# Side-chain substitutions in a minibinder against a fungal cytoplasmic protein

The target is a cytoplasmic protein from the fungal class Agaricomycetes, and the sequence used here may be a single domain of it.

Target sequence: MSALTNVALPITKATITVRVIKSFEYRTERSLVLHELDLQKTTVGELKNIAKQAVKSGPGWKAYRNVDLDTLKLYTKAHGAKTSNLIINLDHDDWILGDESKTLAEVGLENETEVSFFNREAYEKYRLNPEIRWDVSG

The starting design, a 64-residue minibinder: NEEKVDEFIKKYRELGRDVELDLKINGKEMFFEMQDDNTVVVIDDEDDKMYPITIEELYELVSQ

Predicted starting complex, target first:
Amino acid sequence: MSALTNVALPITKATITVRVIKSFEYRTERSLVLHELDLQKTTVGELKNIAKQAVKSGPGWKAYRNVDLDTLKLYTKAHGAKTSNLIINLDHDDWILGDESKTLAEVGLENETEVSFFNREAYEKYRLNPEIRWDVSG
Amino acid sequence: NEEKVDEFIKKYRELGRDVELDLKINGKEMFFEMQDDNTVVVIDDEDDKMYPITIEELYELVSQ
Repeated sequence: MSALTNVALPITKATITVRVIKSFEYRTERSLVLHELDLQKTTVGELKNIAKQAVKSGPGWKAYRNVDLDTLKLYTKAHGAKTSNLIINLDHDDWILGDESKTLAEVGLENETEVSFFNREAYEKYRLNPEIRWDVSG
Repeated sequence: NEEKVDEFIKKYRELGRDVELDLKINGKEMFFEMQDDNTVVVIDDEDDKMYPITIEELYELVSQ
């Protein structure tokens, strides 16, 4: 029972996953699952504020509170992921949700949609040199 | 002690990303996040550093 079927819940009571990213290079990220969202009324800006508040006050988010979270981008998991640290699509600039006044439905969110939430400046730096920090030294 | 190391590694891998580990090491609060089967990221926010270690190295840190 994967429970990842869009037809199970209407867009007025949707479940959305926000993938909060602390570091692209080290793949530090944690998912925030939001339930009962009305995608026809909730805006991109409101989603950002909901997620920021959850990180600020939620248990298990302490290490994520020093990240300046400012940008949402639609997320799609690539089949046969290239590496275990590609936690965001580095292309498709059109998947960045740049208009905070748009509703989530207007920008294409549906039930069970996943979005990434991150710092734009860090994302752009990583995109220029998307190397994985897997060098483990004692 | 090899058996204890193997047991720790097995248990930590089974818990995966469901485990948040928060320790003080040398007076500094450190966070540890499982990255994949063998890699844990050390988060040292006091010095603004992050770096990978192995699960075996994590065991050595927590068993001191």

The target's site combines strand residues (Lys22, Ser23 and Arg27 through Ser31), a helical patch (Lys62, Ala63 and Tyr64) and loop residues (Tyr26, Gly60, Asn66 and Trp134). All structures and binding effects described here are computed, and only experiments could confirm them.

Each round modifies the best design so far, called the parent, and is judged against it. Substituted residues always belong to the binder.

## Round 1: Gln35 to Pro

Gln35, in a binder loop, only grazes the target's Tyr26, Arg27 and Thr28. Replacing it with Pro gives a predicted gain, and this design becomes the parent. The proline ring rests against the target's Arg27 and Trp134. Proline restricts its own backbone, so it may steady the loop while offering these neighbors a compact nonpolar surface.

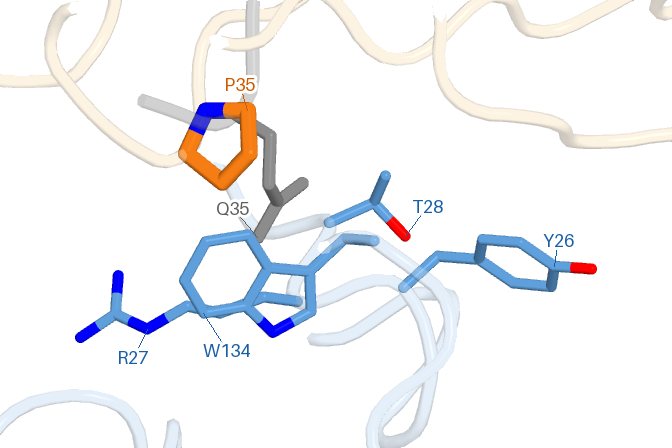
Gln35 to Pro near the target's Tyr26, Arg27, Thr28 and Trp134, with the old side chain gray, the new one orange and target residues blue. The close-ups each come from a single predicted structure, whose polar contacts are dashed; only those that persist from model to model count as bonds in the text.

## Round 2: Glu33 to Tyr

On the binder's second strand, Glu33 touches the target's Thr28 and hydrogen-bonds to its Tyr64. The Tyr variant ranks lower and is dropped. It hydrogen-bonds to the target's Thr28 and Tyr26 backbone but loses Tyr64, while the binder's Val41 and Ile43 come away from Thr28. The bulky ring probably disturbs the surrounding fit.

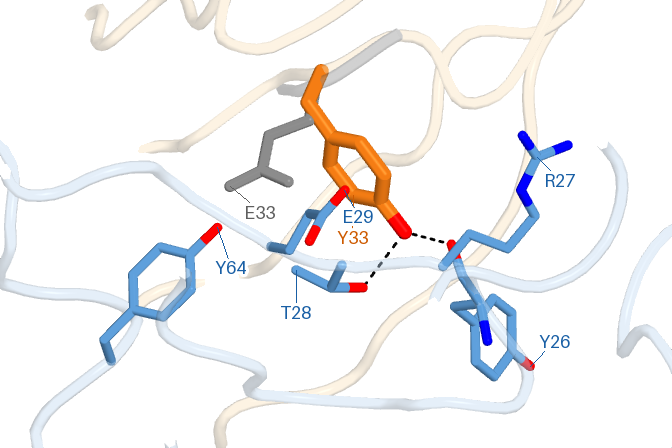
Glu33 to Tyr, with the target's Tyr26, Arg27, Thr28, Glu29 and Tyr64.

## Round 3: Met50 to Glu

Met50, on the fourth strand, lies against the target's Lys22, Ser23 and Tyr26 and makes a backbone hydrogen bond to Tyr26. Glu here is predicted to impair binding, so Met stays. The new residue hydrogen-bonds to the target's Ser23 and Thr28, but the backbone bond disappears. These polar contacts may not repay the cost of stripping water from a carboxylate.

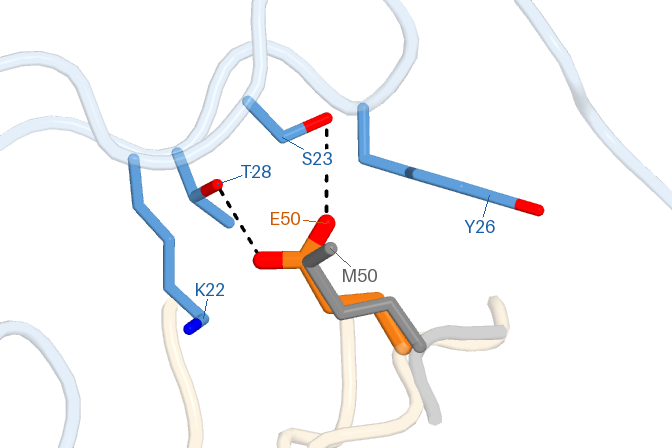
Met50 to Glu beside the target's Lys22, Ser23, Tyr26 and Thr28.

## Round 4: Pro35 to Arg

Pro35 contacts the target's Arg27 and Trp134. With Arg in its place, the design underperforms in silico and is set aside. Arg35 hydrogen-bonds to the target's Tyr26 backbone, but leaves Trp134 and brings a positive charge close to Arg27. Repulsion and a looser loop are plausible causes.

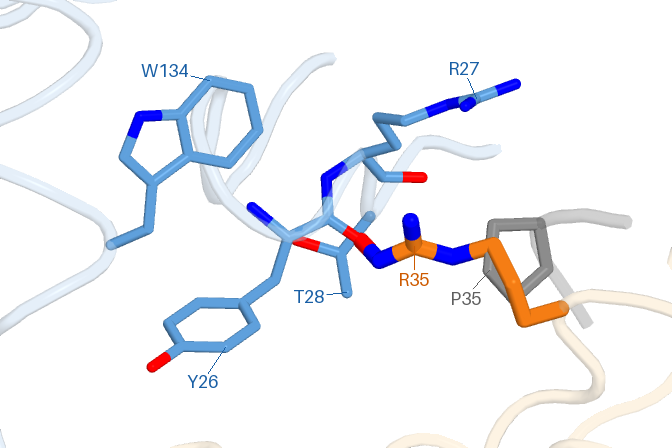
Pro35 to Arg among the target's Tyr26, Arg27, Thr28 and Trp134.

## Round 5: Glu57 to Gln

Glu57, in the binder's second helix, has no stable contact with the target. Changing it to Gln leaves the ranking essentially level, and the parent is kept. Gln57 is equally detached, which likely explains why removing the charge matters so little, although some salt bridges rearrange elsewhere.

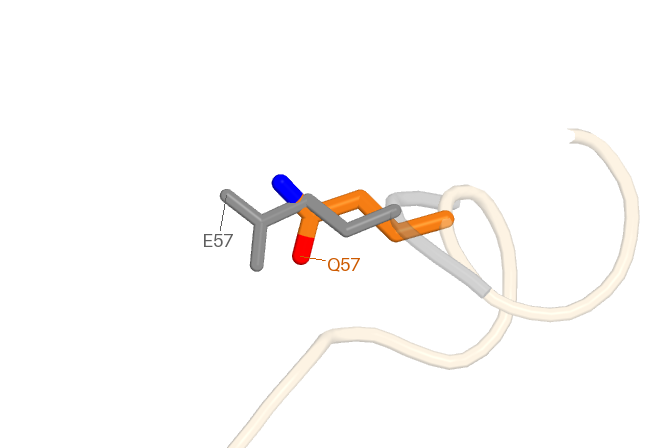
Glu57 to Gln, with no target residue near enough to draw.

## Round 6: Asp18 to Ala

The loop residue Asp18 hydrogen-bonds to the backbone of the target's Ser31. The Ala variant is less likely to bind, by the model, and is not kept. Ala18 makes no lasting contact. A methyl group offers neither a hydrogen-bond acceptor nor a charge to complement the target's nearby Arg30, and either omission could matter.

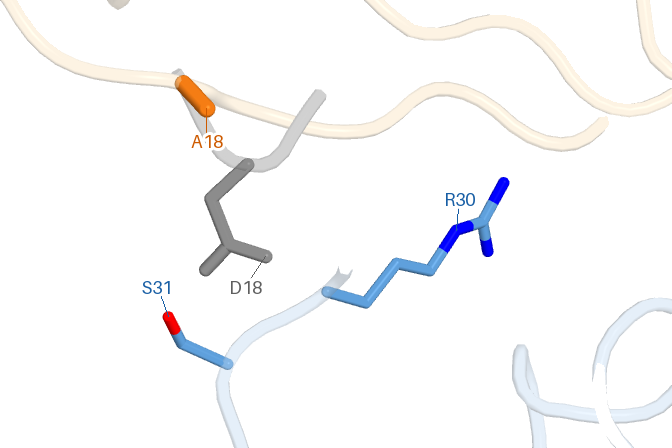
Asp18 to Ala next to the target's Arg30 and Ser31.

## Round 7: Glu29 to Gln

The binder's Glu29, on the second strand, forms a salt bridge with the target's Lys62. Substituting Gln makes no appreciable predicted difference, so the parent stands. Gln29 loses touch with the target, while the binder's Asp36 picks up a salt bridge to the target's Arg27. The original bridge may be dispensable, or its loss may be offset.

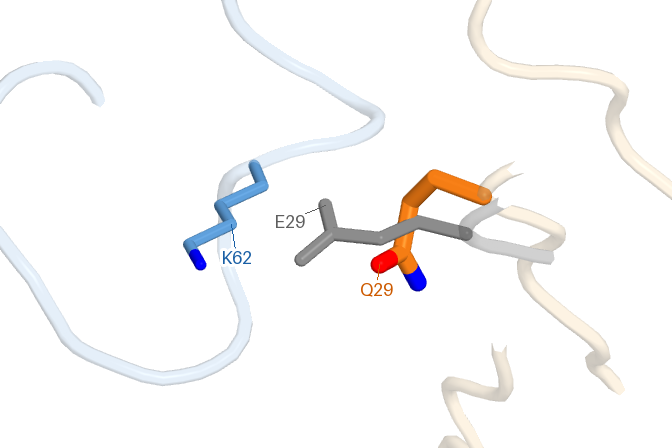
The binder's Glu29 to Gln, with the target's Lys62.

## Round 8: Asn1 to Met, Pro35 to Arg and Met50 to Ile

Asn1, at the binder's terminus, has no steady contact. Pro35 meets the target's Arg27 and Trp134, and Met50 its Lys22, Ser23 and Tyr26. Together the substitutions bring a predicted loss, and none is retained.

Met1 stays off the interface, and Arg35 keeps proline's partners while adding hydrogen bonds to the target's backbone. Ile50 loses the Ser23 contact and the backbone bond to Tyr26. Its branched shape may fit poorly, but Arg35 was unfavorable alone, so the cost of Ile cannot be separated out.

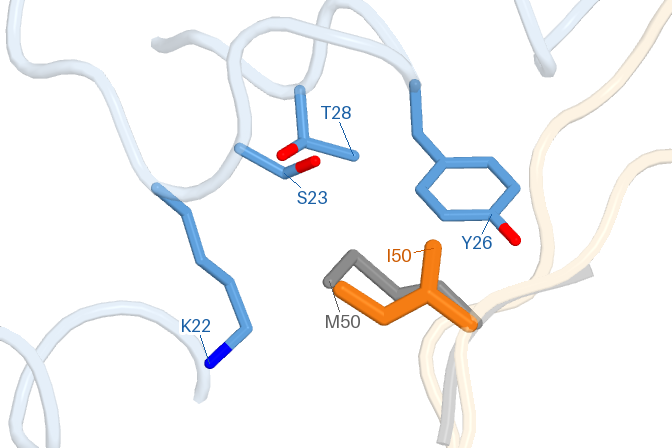
Met50 to Ile, with the target's Lys22, Ser23, Tyr26 and Thr28.

## Round 9: Arg17 to Trp, Pro35 to Val and Met50 to Trp

The binder's loop residue Arg17 pairs with the target's Glu29 but also lies near the like charges of its Arg19 and Arg27. Pro35 and Met50 start with the same contacts as in round 8. This combination ranks far lower and is discarded. The model finds no reliable binding arrangement, so there are no new contacts to interpret. Two large indole rings may be hard to accommodate, though no single substitution can be blamed.

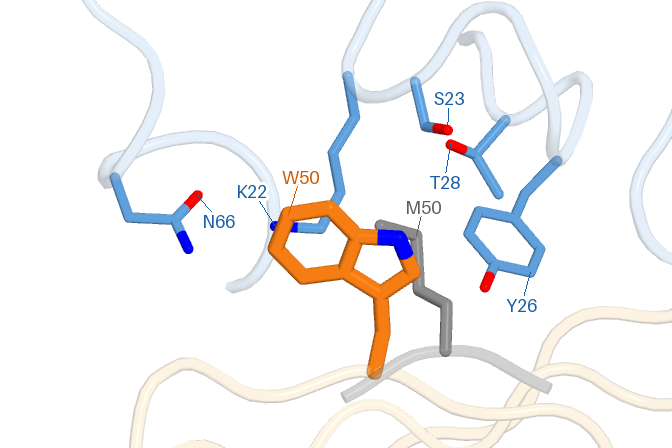
Met50 to Trp, with the target's Lys22, Ser23, Tyr26, Thr28 and Asn66.

## Round 10: Pro52 to Leu

Pro52, on the fourth strand, sits against the target's Trp134 and Val136. Leu is predicted to impair binding and is rejected. It contacts the target's Tyr26, Arg133 and Trp134, and the binder shifts position, breaking the salt bridge from its Arg17 to the target's Glu29. The longer side chain may push the partners out of register.

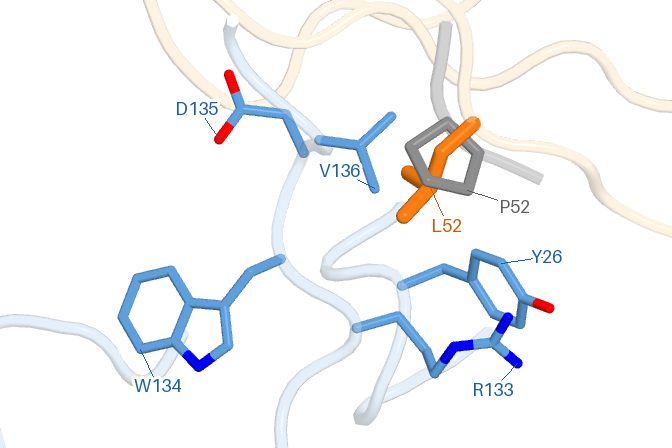
Pro52 to Leu near the target's Tyr26, Arg133, Trp134, Asp135 and Val136.

## Round 11: Asp18 to Asn

Asn preserves the size of Asp18, which hydrogen-bonds to the target's Ser31 backbone, but removes its charge. The result is a large predicted loss, and Asp stays. No trustworthy complex emerges. Since Ala also fares poorly, the negative charge near the target's Arg30 may be important, though contacts cannot explain why Asn does so much worse.

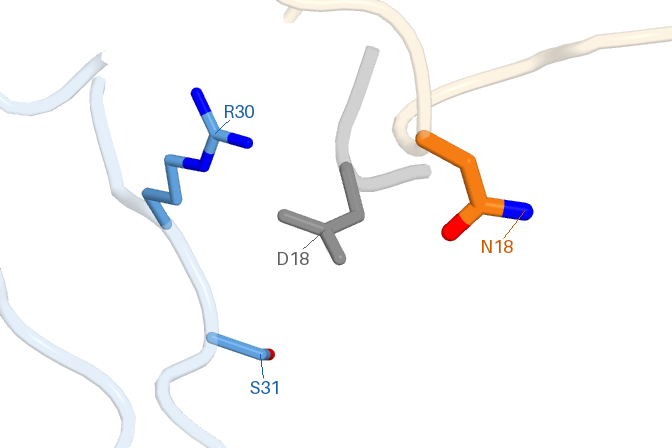
Asp18 to Asn, overlaid on the parent's pose, with the target's Arg30 and Ser31.

## Round 12: Asp22 to Glu

Asp22, on the binder's first strand, makes no consistent contact in the parent. The Glu variant outperforms it in silico and becomes the new parent. Glu22 forms a salt bridge with the target's Lys62, probably because the extra methylene brings the same charge within easier reach. A few packing contacts lapse elsewhere, including that of the binder's Pro52 with the target's Val136.

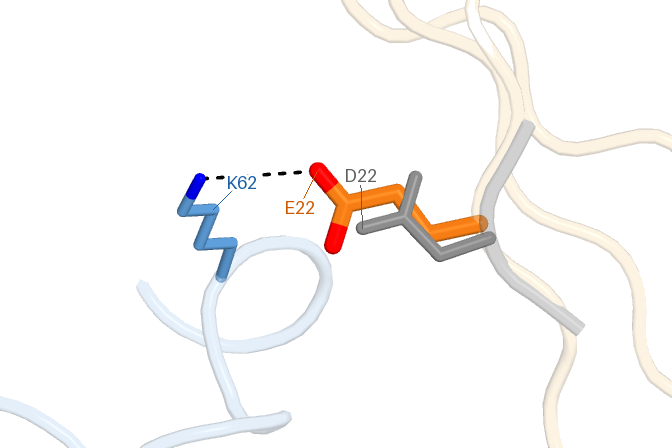
The binder's Asp22 to Glu, with the target's Lys62.

## Round 13: Glu20 to Ile, Glu33 to Gln and Lys49 to Glu

The binder's loop residue Glu20 forms a salt bridge with the target's Arg30, and Glu33 engages the target's Thr28 and Tyr64. Lys49, on the fourth strand, has no steady partner. This design is more likely to bind, by the model, and all three substitutions carry forward.

Ile20 trades the salt bridge for packing against the target's Tyr64. Gln33 keeps the Thr28 contact and Tyr64 hydrogen bond, and adds a bond to the target's Glu29 backbone, plausibly because an amide can donate as well as accept. Glu49 stays clear of the target. The individual contributions remain unresolved.

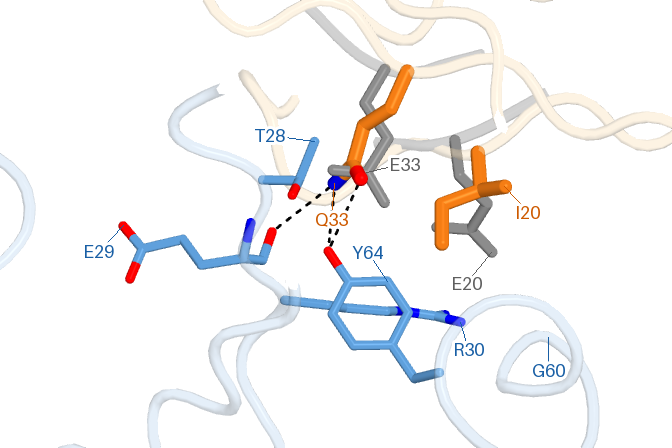
Glu33 to Gln and Glu20 to Ile, with the target's Thr28, Glu29, Arg30, Gly60 and Tyr64.

## Round 14: Phe31 to His

Phe31, on the second strand, covers the target's Lys62 and Ala63. The His variant ranks lower, so Phe remains. His31 touches the same residues, but the binder's Glu22 and Asp45 lose their salt bridges to the target's Lys62 and Lys22, respectively, even as its Asp48 gains one to Lys22. A smaller, more polar ring may suit alanine and the hydrocarbon stem of lysine less well.

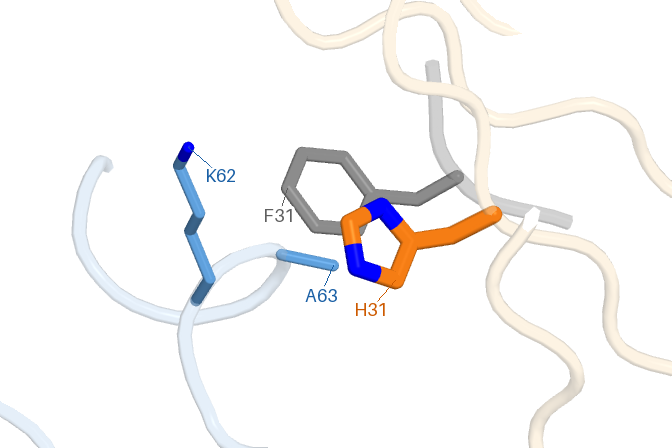
Phe31 to His against the target's Lys62 and Ala63.

## Round 15: Pro35 to Val

In the current parent, Pro35 still lies against the target's Arg27 and Trp134. Val yields a predicted loss and is not adopted. It keeps Trp134 but exchanges Arg27 for Thr28, and the binder's Asp18 loses its bond to the target's Ser31 backbone. Being small and nonpolar seems insufficient here, which points to proline's shape or rigidity.

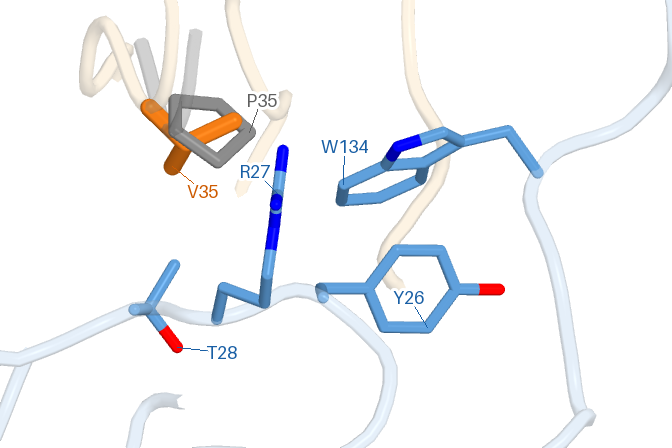
Pro35 to Val, with the target's Tyr26, Arg27, Thr28 and Trp134.

## Round 16: Asp18 to Asn, Thr39 to Ile and Met50 to Glu

Asp18 contacts the target's Arg30 and Ser31, the loop residue Thr39 touches its Trp134, and Met50 spans its Lys22, Ser23, Tyr26 and Thr28. The variant underperforms in silico, leaving the parent in place.

Asn18 retains the bond to the Ser31 backbone, Ile39 still meets Trp134, and Glu50 hydrogen-bonds to Ser23 and Thr28 while keeping the backbone bond to Tyr26. The contacts alone do not explain the outcome. Asn18 and Glu50 were each unfavorable earlier, so the effect of Ile39 is unknown.

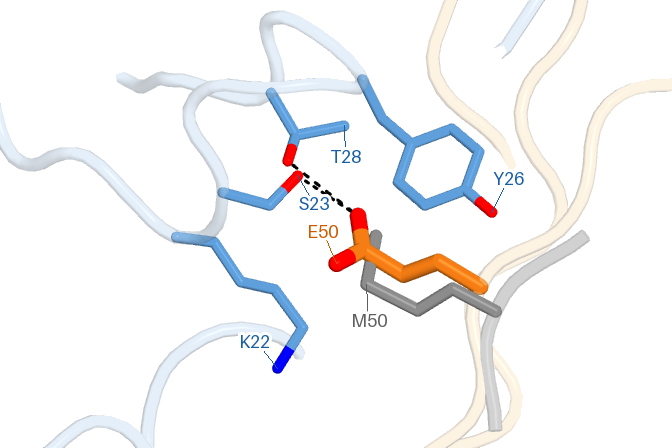
Met50 to Glu, with the target's Lys22, Ser23, Tyr26 and Thr28.

## Round 17: Pro35 to Arg

Arg replaces Pro35, the neighbor of the target's Arg27 and Trp134, this time in a parent carrying the round 12 and 13 substitutions. The design is less likely to bind, by the model, and Pro is retained. Arg35 touches both residues but again sits near the like charge of Arg27, and the binder's Gln33 loses the target's Thr28. Reaching Trp134 apparently cannot make up for repulsion or lost rigidity.

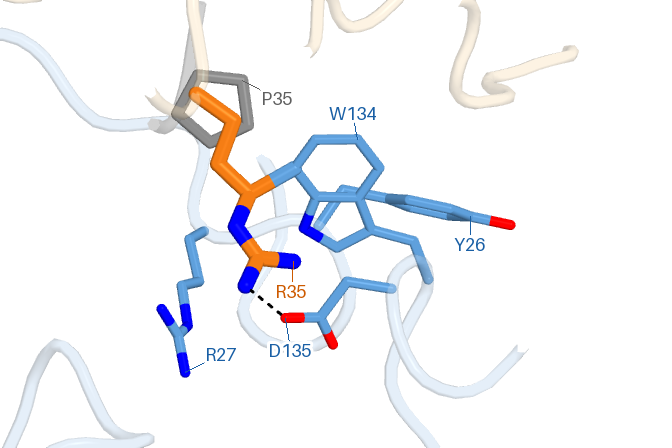
Pro35 to Arg beside the target's Tyr26, Arg27, Trp134 and Asp135.

## The resulting design

The best design comes from round 13 and carries Glu20 to Ile, Asp22 to Glu, Glu33 to Gln, Gln35 to Pro and Lys49 to Glu. It ranks far higher than the starting design, and its interface is predicted with confidence.

Final sequence: NEEKVDEFIKKYRELGRDVILELKINGKEMFFQMPDDNTVVVIDDEDDEMYPITIEELYELVSQ

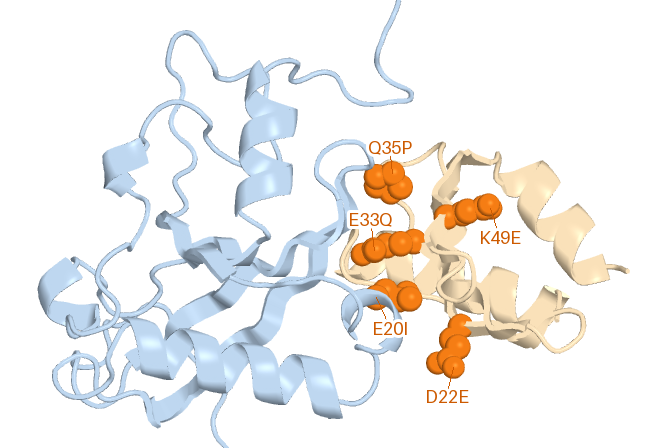
The whole final complex, with the target pale blue, the binder pale orange and side chains that differ from the start as orange spheres.

## What this target wants from a binder

The predictions favor nonpolar side chains of the right shape across the site. Binder position 35 prefers Pro against the target's Arg27 and Trp134. Position 50 suits flexible Met along the target's Lys22, Ser23, Tyr26 and Thr28, and position 31 suits Phe over its Lys62 and Ala63. The binder's Val41 and Ile43 add packing, although neither was varied.

Well-placed acids are also favored: Asp18 by the target's Arg30 and Ser31, and Glu22 reaching its Lys62. The unvaried Asp45 pairs with the target's Lys22. The binder's Gln33 and Ile20 both engage the target's Tyr64, but their support comes only from a joint substitution. Neutralizing the binder's Glu29 or Glu57 makes little predicted difference.

The predictions argue against removing the charge at binder position 18, placing Arg or Val at 35, introducing Glu at 50 or His at 31, and adding bulk with Tyr at 33 or Leu at 52. Several lower-ranking variants gain hydrogen bonds, so judge each new contact alongside the packing and charge pairing it displaces.